Biochemist: The target is a peptidoglycan binding-like domain-containing protein from Cyanophyceae: MSKYFVPLKEGSTGDAVIMIQENLKYLGFYFGSINGVFCQNTKAAVIKFQKHNTIPADGVVGIATRAALVRYFWN

The starting nanobody, numbered sequentially along its chain, is: QVQLQESGGGLVQPGGSLRLSCAASGFTNEKSIMSWVRQAPGEGREWVSSIFVVDGATYYADSVKGRFTIARDNVKNTLYLLMDSLKSDDTAVYYCARLDQRDGRLKKSWGQGTQVTVSS

Modelled complex:
């Protein structure tokens, strides 16, 4: 199984963006549509999540942000 | 509807290796997060590792980084945990778990667990 990872940021689209939007909405950080389009509302939610978790708040869903989401659901 | 069954646990010496398997049945969900979570005797559950099904991205707890590898076989719908350089602190029941997001809801599904014991 090949491993592929691309940071999600403003302009990103697709199922990974849907997954992030659903996660952030469940956690109370995102209130927009679950549409798979990483828009400014999605970016703002990511920044809020990053600040809450003491991650550099760049609005980009990279390794640290995904790890924090996982830890949030399982700990 | 989702059923998870772990296997591959056992008794191993420190420094040894094991491969855990988790057979998953039911609907495939590309937005799911699949995970290994462990519970040592008398302890709470501790997250070990996860894989995002959508793009295969993997993440590990600090306690296992560099020693454990999570992998998924999409064809067999099987999750693996390859454990190397095992220590006594790794002794626990290891659970396979799946986080599904459906219709705006979050559902966690758990297997029954497989025992890993690391002792000399």

Structural biologist: All structures here are predicted, and changes in binding are computed from them, not measured.

Biochemist: What happens when binder aspartate 103, in CDR3, becomes glycine?

Structural biologist: It ranks about the same. Asp103 has no consistent partner, and glycine only grazes target Glu22, so there seems little to lose. The start remains the working design.

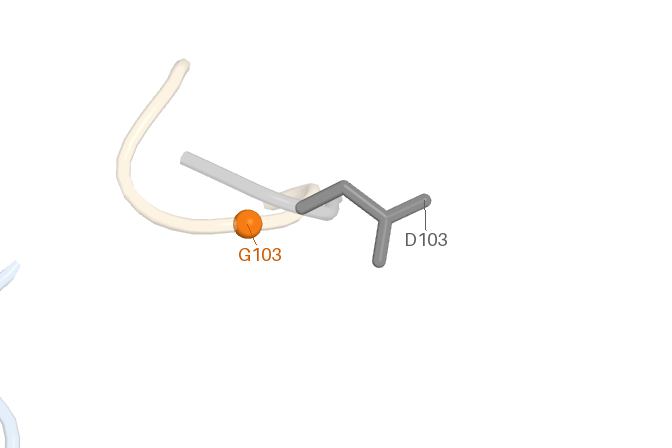
Aspartate 103 to glycine, with the old side chain gray and the new residue orange; target residues, blue in close-ups, are too distant to appear. Only one of the repeated predictions is pictured each time, with dashes for its possible hydrogen bonds; the discussion ignores those that don't recur across predictions.

Biochemist: And serine 35 to valine in CDR1, together with valine 54 to phenylalanine in CDR2?

Structural biologist: The pair is predicted to impair binding severely. Binder Ser35 hydrogen-bonds to target Trp74, while Val54 rests against target Asp15, Ala16 and Met19. The variant cannot be placed reliably; a lost bond and crowding are both plausible, but neither mutation can be singled out.

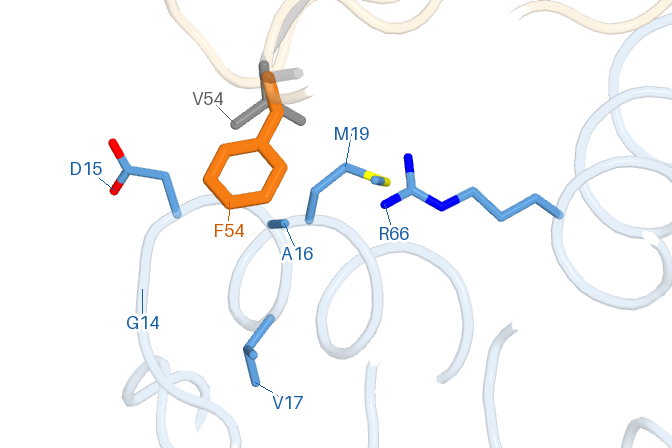
Valine 54 to phenylalanine, overlaid on the earlier pose near target Asp15, Ala16 and Met19.

Biochemist: What about phenylalanine 52 to tyrosine, in CDR2?

Structural biologist: Predicted binding hardly changes, so Phe52 stays. Either ring lies against target Met19, Arg66 and Val70, and the hydroxyl apparently adds little.

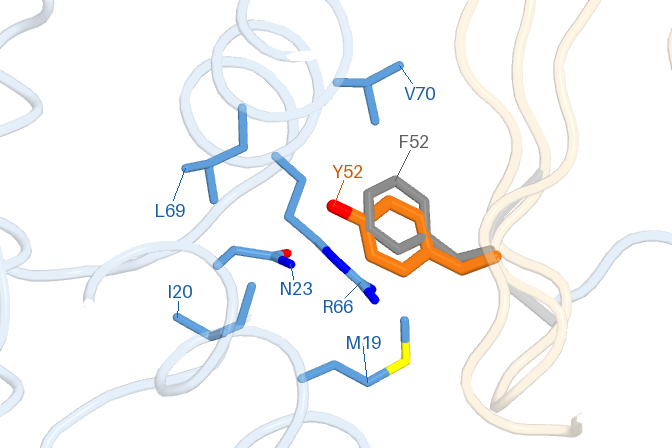
Phenylalanine 52 to tyrosine, with target Met19, Arg66 and Val70.

Biochemist: And phenylalanine 52 to glutamine?

Structural biologist: That is expected to hurt. The variant's pose is uncertain, but since tyrosine is tolerated, I infer that the surface around target Met19 and Val70 prefers a broad ring to a flexible, polar amide.

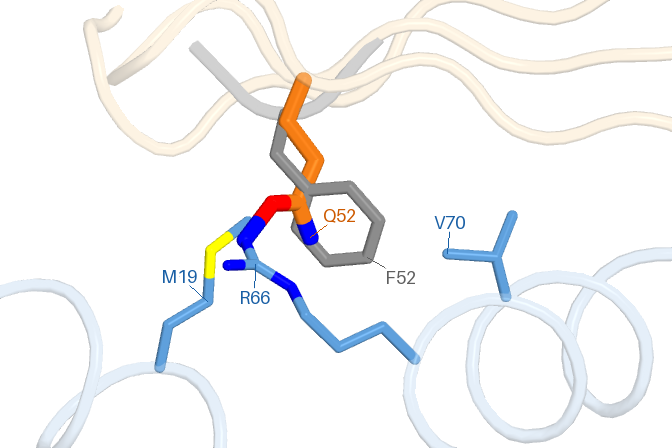
Phenylalanine 52 to glutamine, with target Met19, Arg66 and Val70.

Biochemist: How does glutamine 101 to glycine fare, in CDR3?

Structural biologist: It ranks roughly level and is not kept. Gln101 touches target Glu22 and hydrogen-bonds to target Asn23, whereas glycine just brushes Glu22. Those polar contacts may barely repay the cost of shedding water.

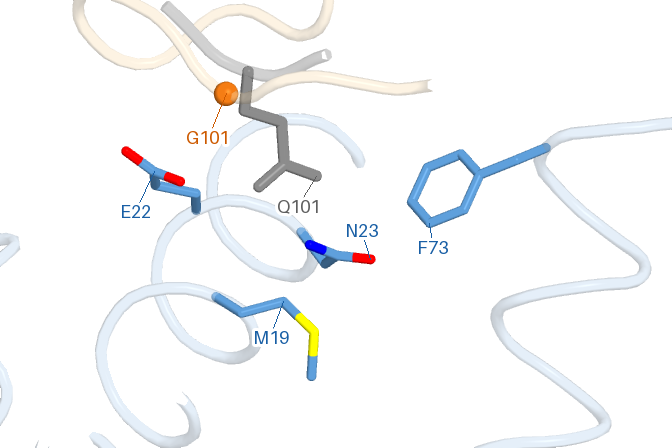
Glutamine 101 to glycine, near target Glu22 and Asn23.

Biochemist: What does aspartate 55 to glutamine do, in CDR2?

Structural biologist: It is predicted to diminish binding sharply. Asp55 forms a salt bridge with target Arg66, which a neutral amide cannot reproduce. That suggests the charge matters, although the variant has no dependable pose to inspect.

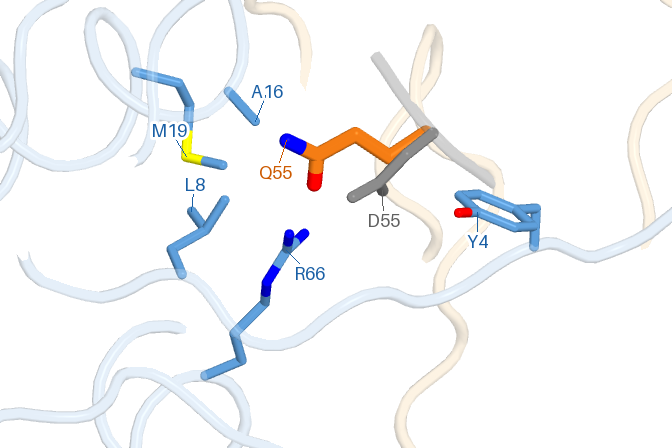
Aspartate 55 to glutamine, overlaid on the earlier pose near target Arg66.

Biochemist: And arginine 98 to phenylalanine, in CDR3?

Structural biologist: The ranking is essentially unchanged. Both side chains merely skim target Trp74, so this position seems peripheral. The working design is still the start.

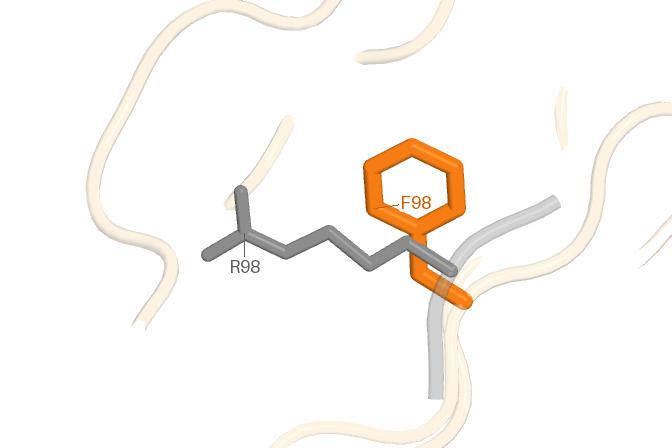
Arginine 98 to phenylalanine, with no target residue near enough to draw.

Biochemist: What about glutamine 101 to phenylalanine?

Structural biologist: It is predicted to boost binding greatly, and becomes the working design. The hydrogen bond to target Asn23 goes, but the ring settles among target Met19, Glu22, Asn23, Tyr26 and Phe73. Binder Ile33 also gains contact with Met19 and Phe73. The ring probably fills a partly hydrophobic hollow between helices that neither glutamine nor glycine fills.

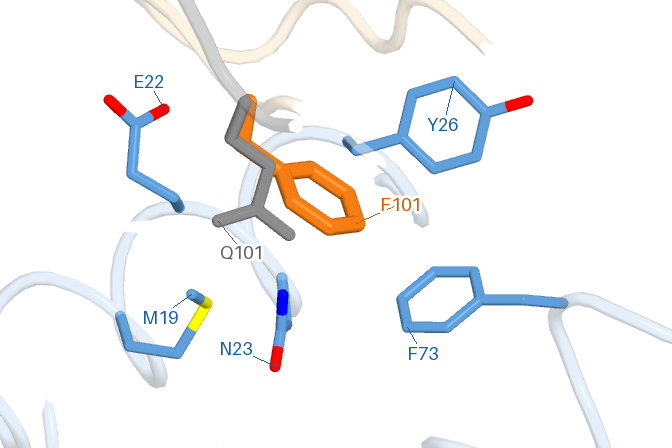
Glutamine 101 to phenylalanine, among target Met19, Glu22, Asn23, Tyr26 and Phe73.

Biochemist: On that background, what does aspartate 103 to glycine do?

Structural biologist: Again it ranks about the same, and Asp103 stays. Its backbone now hydrogen-bonds to target Glu22, and glycine preserves that bond. Removing a negative charge beside Glu22 brings no evident net benefit.

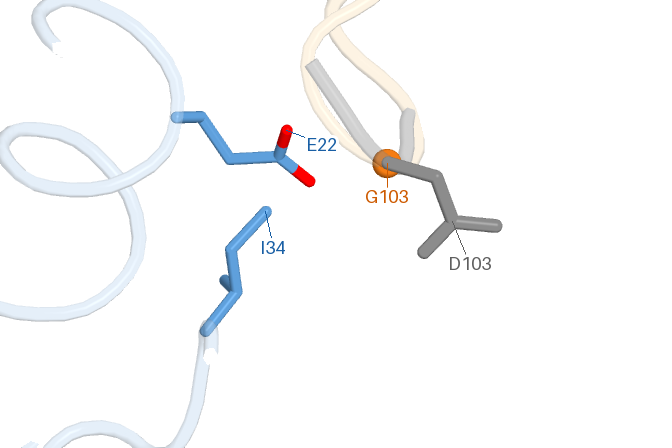
Aspartate 103 to glycine, with target Glu22 and Ile34.

Biochemist: And next door, glycine 104 to tryptophan?

Structural biologist: That ranks lower. The Gly104 backbone hydrogen-bonds to target Glu22; tryptophan trades this for contact with target Lys25 and Phe31, while binder Ile33 and Phe101 lose touch with target Met19. The new packing apparently fails to compensate.

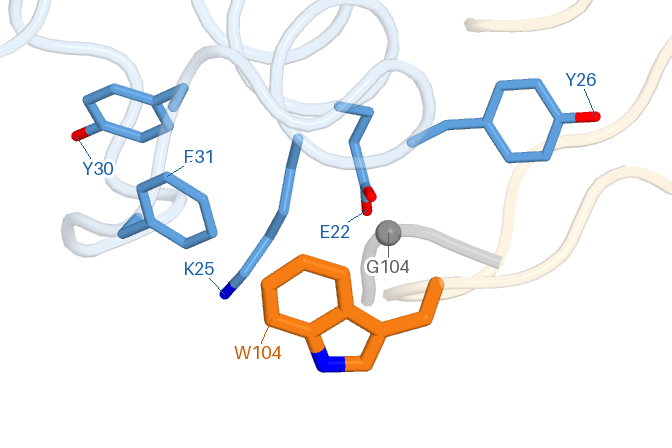
Glycine 104 to tryptophan, near target Glu22, Lys25 and Phe31.

Biochemist: How about leucine 106 to valine, also in CDR3?

Structural biologist: It is expected to make little difference, so leucine remains. Valine still reaches target Tyr26, which may be enough, even though binder Lys108 loses its hydrogen bond to the backbone of target Phe73.

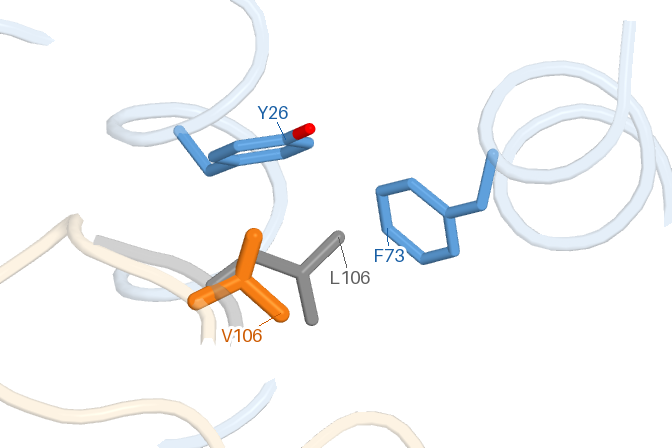
Leucine 106 to valine, beside target Tyr26 and Phe73.

Biochemist: What happens with glycine 104 to isoleucine?

Structural biologist: It is expected to hurt badly. Isoleucine scarcely meets target Tyr26, and the backbone bonds from binder positions 103 and 104 to target Glu22 both disappear. Glycine can adopt backbone angles that are difficult for other residues, and this loop may need them.

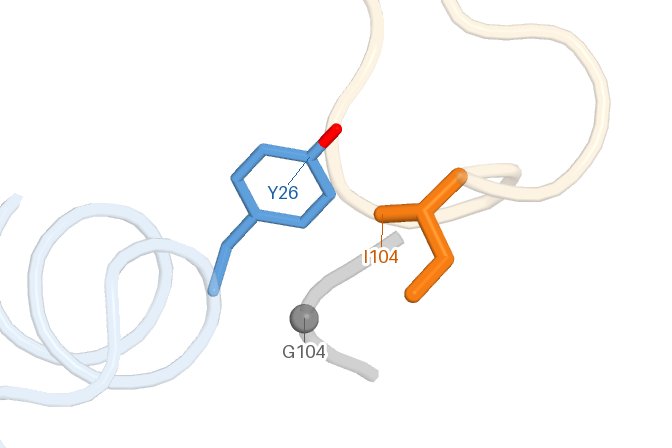
Glycine 104 to isoleucine near target Tyr26, with the earlier binder overlaid on the new pose.

Biochemist: And leucine 99 to isoleucine, in CDR3?

Structural biologist: This mutation is predicted to impair binding. Both isomers contact target Phe73 and Trp74, so the local contacts don't explain it. Elsewhere some contacts form, but binder Ile33 and Phe101 lose target Met19; perhaps branching nearer the backbone shifts the fit.

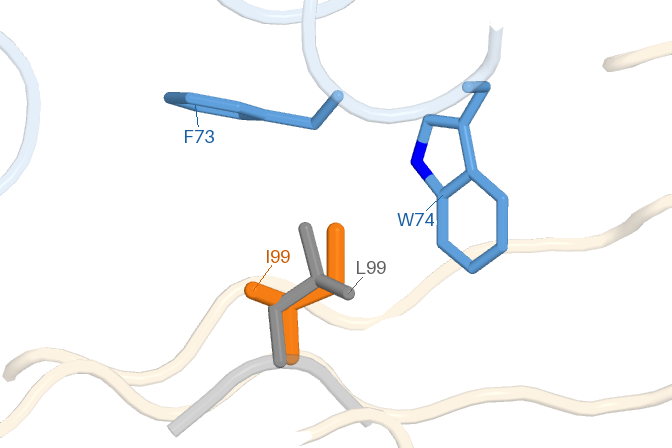
Leucine 99 to isoleucine, beside target Phe73 and Trp74.

Biochemist: What about lysine 31 to leucine, in CDR1?

Structural biologist: It is predicted to improve binding, and joins Phe101 in the working design. Lysine leans on target Ile18, while leucine reaches both Ile18 and Met19. An uncharged, nonpolar side chain plausibly suits this greasy stretch of helix better.

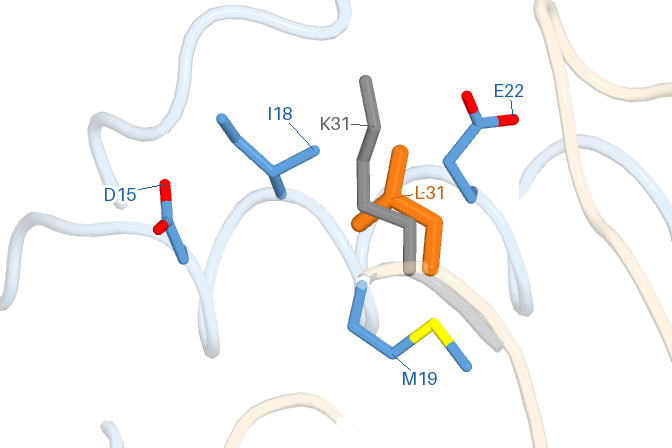
Lysine 31 to leucine, near target Ile18 and Met19.

Biochemist: And aspartate 103 to serine?

Structural biologist: The ranking holds steady, and serine is not carried forward. The backbone bond to target Glu22 survives, as with glycine, suggesting that the main chain matters more here than the side chain.

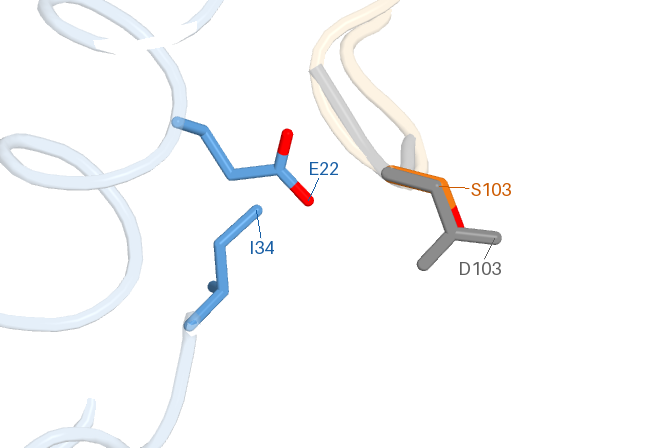
Aspartate 103 to serine, with target Glu22 and Ile34.

Biochemist: How does the trial pairing leucine 31 to phenylalanine with isoleucine 33 to leucine turn out?

Structural biologist: It ranks higher, and both CDR1 mutations enter the working design. Binder Phe31 keeps target Ile18 and Met19 and adds Asp15. Position 33 exchanges target Met19 and Phe73 for Val70, which binder Tyr59 now also touches. Broader coverage of the helices may be the reason, but neither mutation can be credited alone.

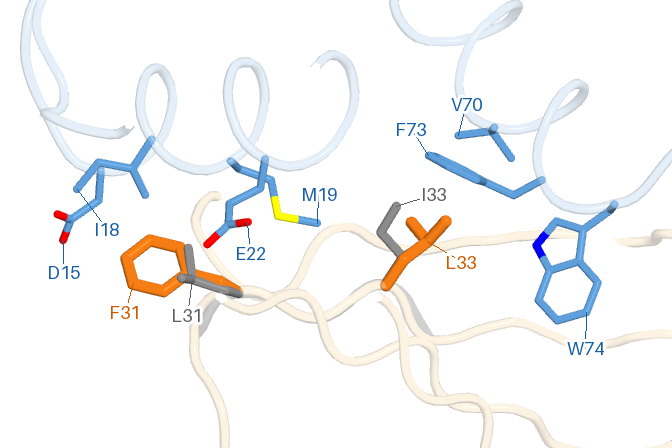
Leucine 31 to phenylalanine and isoleucine 33 to leucine, with target Asp15, Ile18, Met19, Val70 and Phe73.

Biochemist: What about glycine 104 to leucine?

Structural biologist: It ranks far lower. Leucine rests on target Tyr26, but both backbone bonds to target Glu22 vanish, and binder Phe101 loses Glu22 and Tyr26. As with tryptophan and isoleucine, bulk here seems to disturb how the loop sits.

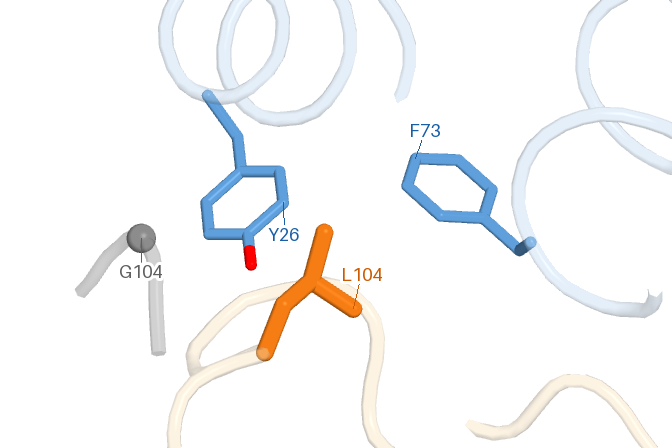
Glycine 104 to leucine near target Tyr26 and Phe73, with the earlier binder overlaid on the new pose.

Biochemist: And serine 35 to valine by itself?

Structural biologist: It is predicted to diminish binding. Valine has no hydroxyl to bond with target Trp74 and makes no lasting contact; binder Ala97 and Leu99 lose that tryptophan too. Serine probably helps seat the ring. This may explain part of the earlier paired result, though the background differs.

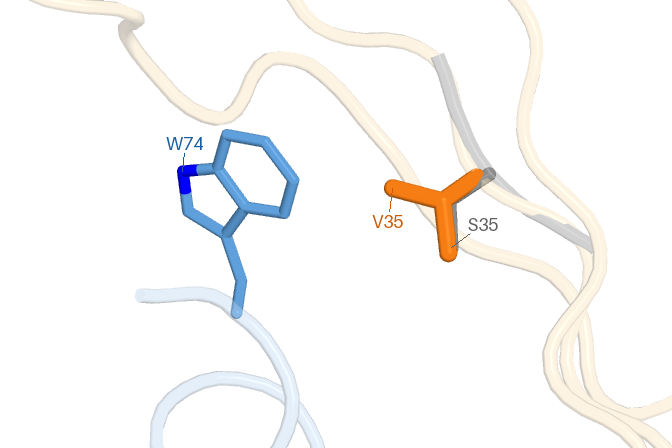
Serine 35 to valine, with target Trp74.

Biochemist: Which design ranks highest overall?

Structural biologist: The one carrying lysine 31 to phenylalanine, isoleucine 33 to leucine and glutamine 101 to phenylalanine. It ranks far above the start, with a confidently predicted interface: QVQLQESGGGLVQPGGSLRLSCAASGFTNEFSLMSWVRQAPGEGREWVSSIFVVDGATYYADSVKGRFTIARDNVKNTLYLLMDSLKSDDTAVYYCARLDFRDGRLKKSWGQGTQVTVSS

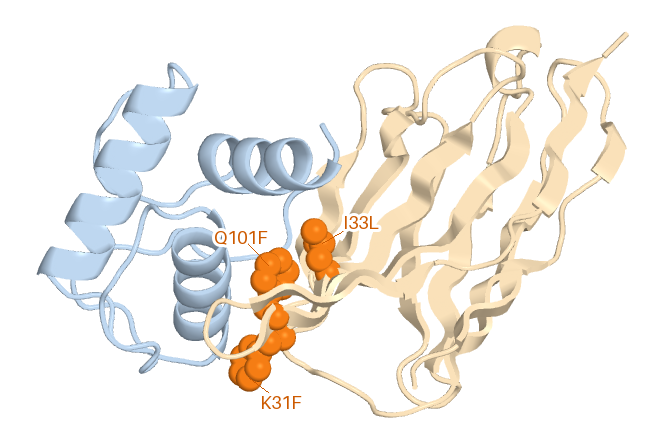
The final complex, with the target pale blue, the binder pale orange and side chains that differ from the start as orange spheres.

Biochemist: So what does this target want from a binder?

Structural biologist: The predictions favor nonpolar coverage of its helices: an aromatic ring at binder position 101 against target Met19, Tyr26 and Phe73, another at 52 against target Met19, Arg66 and Val70, and a hydrophobic residue at 31 over target Ile18 and Met19, with phenylalanine there ranking best in combination with Leu33. Target Trp74 sits among binder Ala97, Leu99 and the framework residues Val37, Trp47 and Trp110.

They also favor three polar anchors on the binder: the Ser35 hydroxyl for target Trp74, the Asp55 charge for target Arg66, and the Gly104 backbone for target Glu22. Binder positions 98, 103 and 106 tolerate the mutations tried. The changes to avoid, on these predictions, are bulk at 104, glutamine at 52 or 55, valine at 35 and isoleucine at 99.